Fitting a minibinder to an Acinetobacter fimbrial-type adhesion domain

A leucine sits midway along the stretch of target that this minibinder pairs with, meeting side chains from both a strand and a helix of the binder. The target is a fimbrial-type adhesion domain-containing protein from Acinetobacter, and the binder has 71 residues. All structures and effects here come from comparing computed models, and none is measured.

Target: MKNITQYLVYGISLIYLTIVHVSYAQAPITPRFDIDSVNINLMGNVTEYTCGVSSSNLQKEIKLGTVLVKQLSTVGNQSTPVPIRFEMTNCPPSGTLTMSFNGVNDPVNADFLAISNVSNKAENVAIEIRDQDKKRLALGKKSQPFIADSSGKALAIFYANYITTQSSAKAGIANATATFSIEYQ

Starting binder: SIKMVSLDAEVENKDGETVPGRIDIAKQDDEIKAWLVAEDKGELQKIKLSEKQAKKILKAAPKEAAKILGI

Folding the sequences together gives this model.
Amino acid sequence: MKNITQYLVYGISLIYLTIVHVSYAQAPITPRFDIDSVNINLMGNVTEYTCGVSSSNLQKEIKLGTVLVKQLSTVGNQSTPVPIRFEMTNCPPSGTLTMSFNGVNDPVNADFLAISNVSNKAENVAIEIRDQDKKRLALGKKSQPFIADSSGKALAIFYANYITTQSSAKAGIANATATFSIEYQ
Amino acid sequence: SIKMVSLDAEVENKDGETVPGRIDIAKQDDEIKAWLVAEDKGELQKIKLSEKQAKKILKAAPKEAAKILGI
């Protein structure tokens, strides 16, 4: 055990910061475990986490802006990416997370999110979601990992933009809905 | 959100030294996932555990852990 030059004030205290767990270290409560040549003794302390997106981030409305049809005339043309911020809380420190996005796949390119099928919808466009490094993130695929800090918080920034799926996009309503999922790695 | 527990632990490193660590356990999509996390000589070490190992650890842990996970 240690505590800590600043820790030693308590003898065998695990915490200083400590607000989050303020227990002196004690003898292990269980026999030693052998897990693939790694010996582990459980100490008896249990900490609960509910790792997830903050409540203000549970439903997001992202404005992609207005884009001239000319800018989307050729397959693969992209509008300016708009950031999507996800703030995670109450995660284990140094925890690794990934995110994925799901929704109706575009019928021309399944990597993309289809716009809603309403009268007067835009044609030949879809929504591309990009990972934190701005590379395409296909629907249903795991993002690059992001890591929670020492306070159990994490920030992940993704991007969304329109993308032309067939020659000569047509103006119209271009709304879509996606869901997101997080996975602890 | 993901319900998780961390179990404080002591871990023996390759040199036979006892270092502080923890076991992080999550139940997600009906799957139990677990990781051994320890800092050894300033380096964070993280080892993914099998579901069998995770269940074995949960049987030895305080019953609160399984209760929190809904197991």

The leucine is L42. The binder's first strand runs past it, making backbone hydrogen bonds along target N39 to C51. Its next strands meet the target's C-terminal end, I182 to Q185, and its first helix rests on target F33 and I35. Below, target residues are marked as such and all others belong to the binder. Each mutant is compared with the parent, the best design up to that point.

1. Predicted binding to the target, given L7F+R22K, drops sharply. In the parent, L7 on the first strand lies against target L42 and V46, and R22 on the second hydrogen-bonds to the backbone of target P93. Phenylalanine is bulkier than leucine, and lysine has less reach than arginine. The mutant cannot be placed reliably on the target, so its contacts cannot say which change matters.

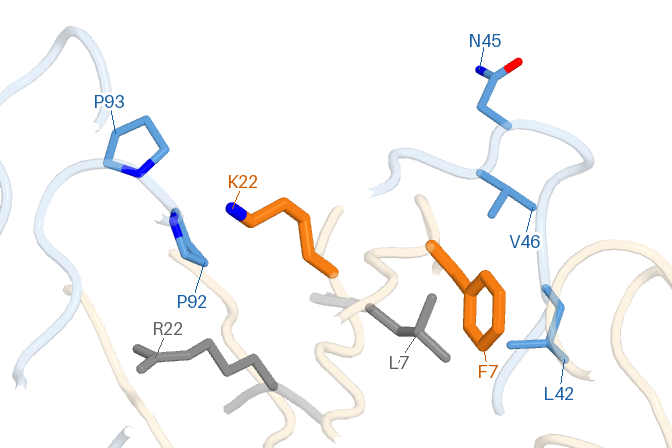
L7F+R22K near target L42, V46 and P93, with old side chains gray, new ones orange and target residues blue. These views use one predicted model apiece and draw its polar contacts as dashes; the text goes by what most predictions agree on, which may be fewer bonds.

2. The way I read the models, E12Q+A61Y is a loss for binding. Q12 keeps its hydrogen bonds to target N39 but, being neutral, gives up the salt bridge to target R32. The loop residue A61 only grazes target L42, whereas Y61 covers target L42, G44 and V46. Meanwhile L7 and I57 lose hold of that leucine, so the ring may be displacing existing packing.

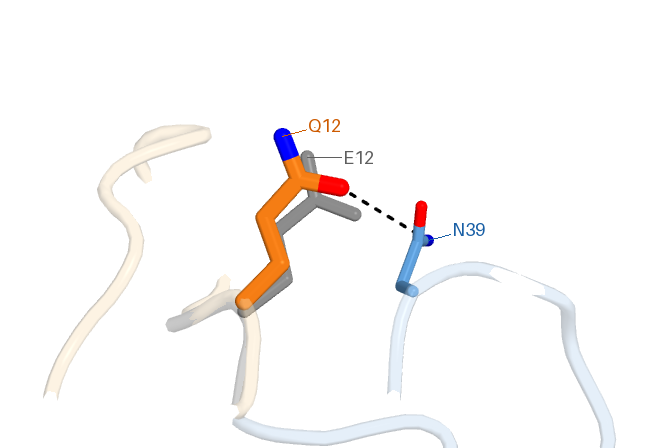
E12Q beside target N39, with the old binder laid onto the new pose.

3. After L7Y+V11L+P62Q, the predicted affinity is lower. Y7 keeps the partners leucine had, and L11, further along the strand, reaches target F33 and I40, which valine did not. The loop residue P62 had rested on target G44 and V46, but glutamine finds no lasting contact. V5 also leaves target V46, so weaker nonpolar cover there is one possible cause.

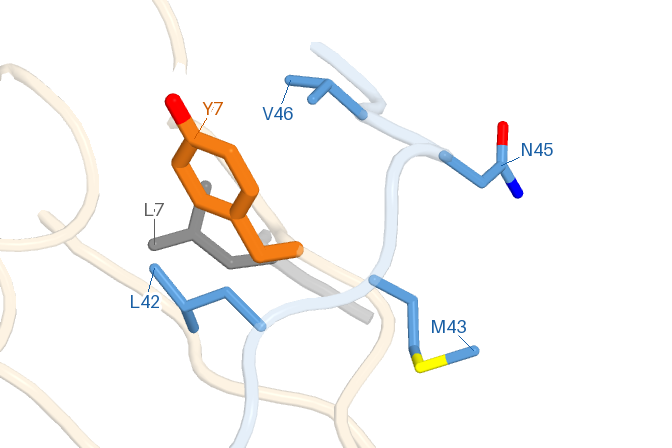
L7Y among target L42, M43, N45 and V46.

4. In our computational screen, L7M+V11P+K56W+P62Q is predicted to weaken binding greatly. M7 keeps target L42 but loses target V46, and Q62 again lets go. P11 touches target F33, though proline lacks an amide hydrogen and generally suits strands poorly. On the first helix, W56 trades target F33 for target L42, from which A9 and I57 withdraw. Any of these could contribute.

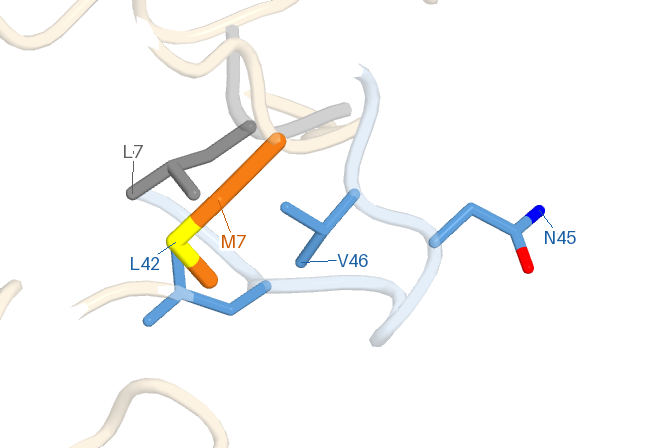
L7M near target L42, N45 and V46.

5. Modelled binding, given S6G+A38Y+E43K+E64K, rises. G6 keeps the backbone hydrogen bond to target T47 but gives up serine's contact with target Y49. M4 now meets that tyrosine and target C51, perhaps using the freed room. Y38 on the third strand only brushes target V38, while V11 settles against it. Position 43 stays clear of the target and position 64 skims target V46, as before. No single change can take the credit, and the whole set passes into the new parent.

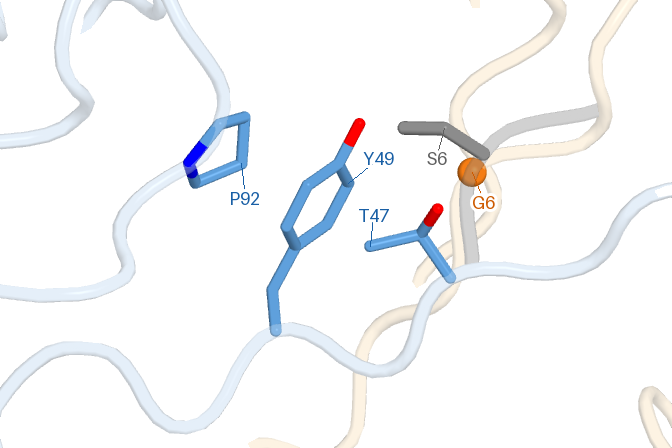
S6G beside target T47, Y49 and P92.

6. As I see the prediction, Y38H+A60S is a non-event for binding. Histidine loses tyrosine's faint touch on target V38, and serine on the first helix sits against target P31 just as alanine does. Little is exchanged, and the parent stays.

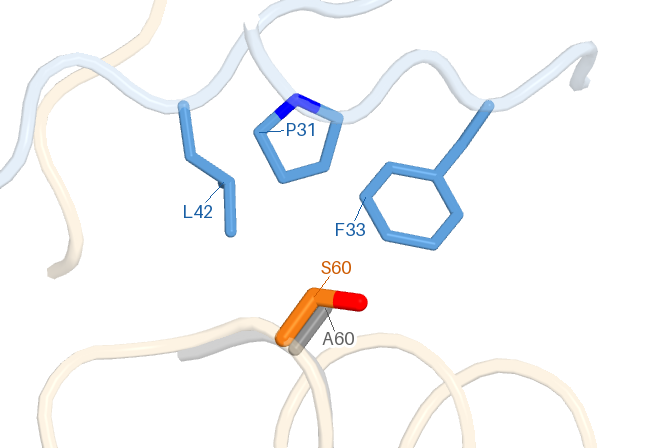
A60S near target P31, F33 and L42.

7. After V11H+A61Q, the computed affinity is much lower. V11 has a nonpolar contact with target V38 that the more polar histidine hardly maintains. Q61 presses onto target L42, and L7 and A9 come off it. This resembles the A61Y mutant and suggests that a large residue at 61 crowds the leucine, although neither change there is tested alone.

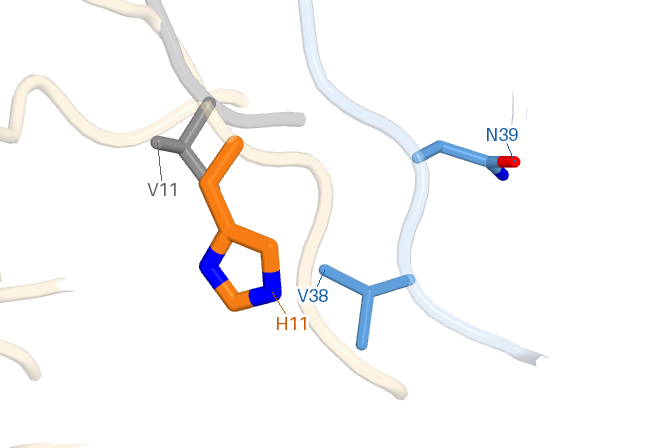
V11H beside target V38 and N39.

8. In the screen, I2M+A9V+Q28K+Q53D is predicted to leave binding about unchanged. M2 meets target E183 and Y184 as isoleucine does, and V9 extends from target L42 to target I40 and N41. K28 on the second strand swaps hydrogen bonds to target E183 and Y184 for a salt bridge with the glutamate. Position 53 remains marginal against target I35. Gains and losses may cancel, and none of the changes is kept.

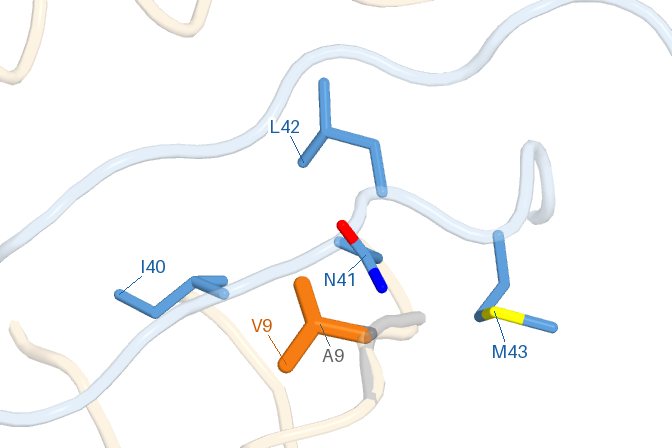
A9V against target I40, N41, L42 and M43.

9. Predicted binding, given I2M+D8E+V37F, rises. This time M2 adds target I182 to its partners. The longer E8 keeps the backbone bonds to target M43 and N45, losing a side-chain hydrogen bond to the asparagine but lying against the methionine. On the third strand, V37 only skims target Y184, whereas F37 reaches target S94, and nearby A26 now meets that tyrosine. Fuller packing is a plausible explanation, and this mutant becomes the parent.

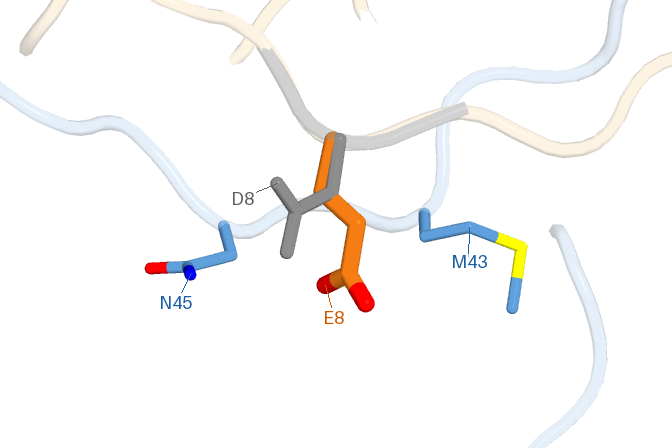
D8E beside target M43 and N45.

10. To my eye, the models make M2K+K46P a gain for binding. K2 exchanges methionine's packing on target I182 to Y184 for a contact with target S181 and a salt bridge to target E183, a natural partner for a positive charge. In a loop, P46 abandons lysine's hydrogen bonds to target T96 and the backbone of target Q185. The salt bridge may outweigh that loss, or proline may steady the loop. Both changes are carried forward.

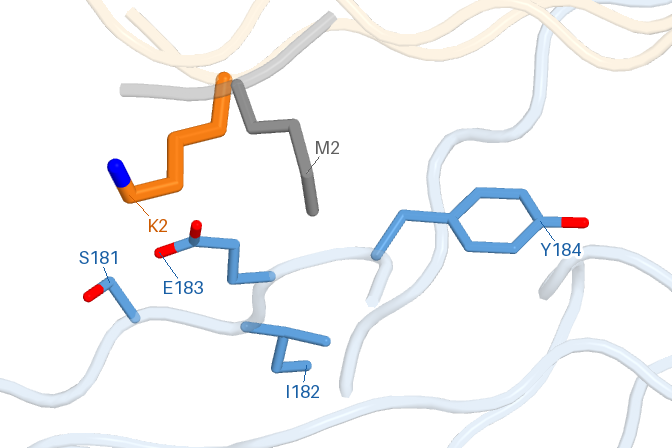
M2K beside target S181, I182, E183 and Y184.

11. After A9V+F37V, the expected affinity is lower. V9 again spreads across target I40 to L42, but L7 loses that leucine. V37 falls short of target S94, and A26 separates from target Y184, undoing contacts that arrived with the phenylalanine. Since A9V was tolerated in mutant 8, I suspect the missing ring, though the backgrounds differ.

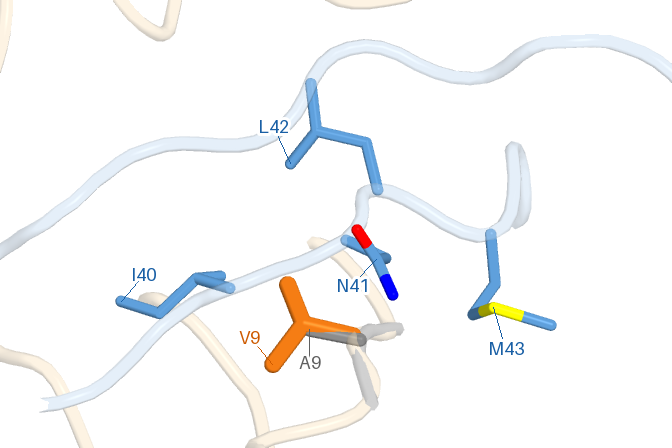
A9V against target I40, N41, L42 and M43.

12. Our screen predicts that E8I+I23E weakens binding severely. In the parent, E8 pairs with target M43 and N45, while I23 on the second strand sits at the fringe of target I40 and L42. Glutamate there could force a charge into nonpolar surroundings, and isoleucine at 8 may fit the pairing badly. With no dependable model of this complex, both ideas remain guesses.

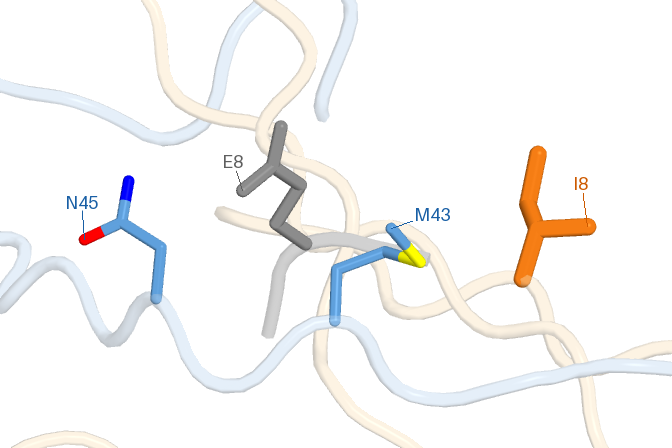
E8I near target M43 and N45, with the mutant laid onto the parent's pose.

13. Computed binding, given L7F+E10K, stays roughly level, and the parent is retained. F7 holds target V46 but loses target L42. K10 keeps the backbone bond to target N41 and the contact with target M43, which either long side chain can supply regardless of charge. Phenylalanine at 7 is therefore tolerable here, which casts suspicion on R22K in mutant 1, albeit in a different parent.

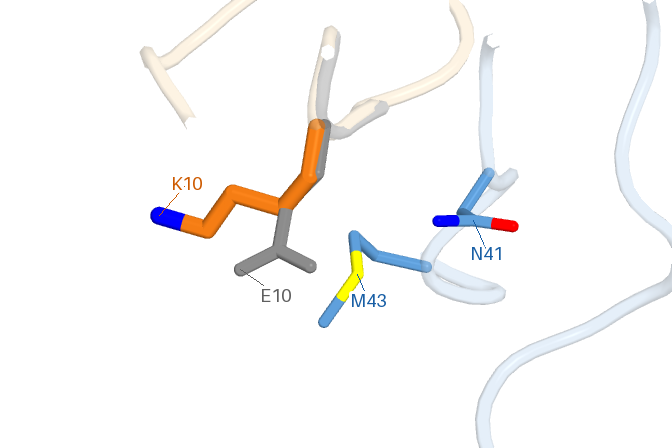
E10K beside target N41 and M43.

14. Going by the models, I call E12I+L49V neutral for binding. I12 loses the salt bridge to target R32 but keeps its backbone bond to target N39, and the loop residue V49 still meets target I35. The salt bridge appears dispensable here, which makes A61Y the likelier problem in mutant 2. The parent again stays.

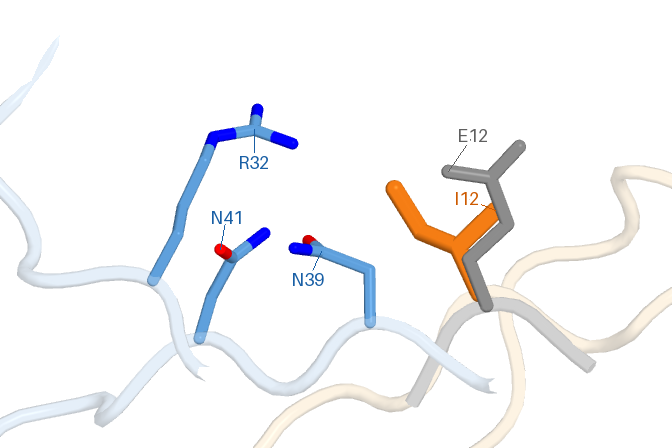
E12I near target R32, N39 and N41.

15. After G6R+A60S, the predicted affinity is far lower. R6 keeps the backbone bond to target T47 and adds contacts with target Y49 and the backbone of target P93, but M4 and R22 both lose that tyrosine. S60 keeps target P31 and loses target F33. As A60S was tolerated in mutant 6, arginine intruding on its neighbours seems the likelier cause.

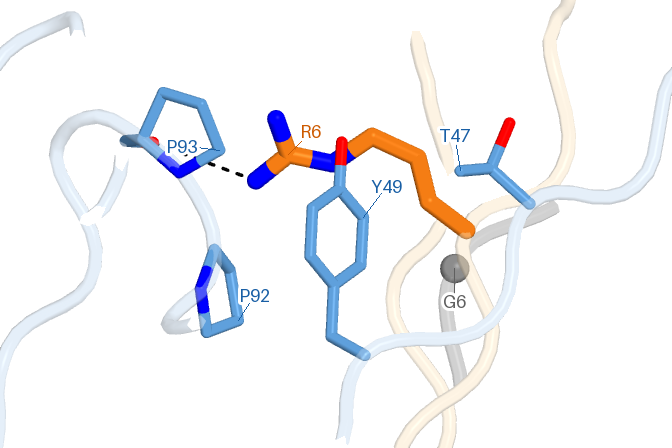
G6R among target T47, Y49, P92 and P93.

The best design overall is mutant 10. It has a confidently modelled interface and is predicted to bind far better than the start, from which it differs by I2K+S6G+D8E+V37F+A38Y+E43K+K46P+E64K.

Final binder: SKKMVGLEAEVENKDGETVPGRIDIAKQDDEIKAWLFYEDKGKLQPIKLSEKQAKKILKAAPKKAAKILGI

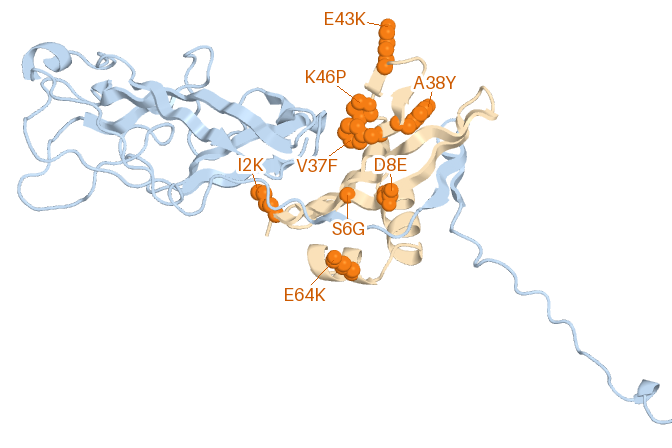
The final complex, with the target pale blue, the binder pale orange and side chains that differ from the start as orange spheres.

What the predictions favor is an unbroken binder strand, positions 4 to 12, paired with target N39 to Y49. Around target L42 and V46, they favor moderate nonpolar side chains: L7, A9, I57 and P62, with a small residue at 61. V11 covers target V38, and the first helix covers target F33 and I35. Near target Y49, glycine at 6 appears to leave room for M4 and the hydrogen-bonding R22 and D24. At the target's C-terminal end, the models favor lysine at 2 for target E183 and aromatics at 35 and 37 for target Y184 and S94. The charges at 10 and 12 seem negotiable.

Because every change came in company, the cautions are inferences too. The predictions argue against bulk at 6 or 61, proline or histidine at 11, glutamine at 62, and probably a charge at 23 or the loss of arginine at 22. Above all, they disfavor a side chain that gains contacts by pushing its neighbours off target L42 or Y49.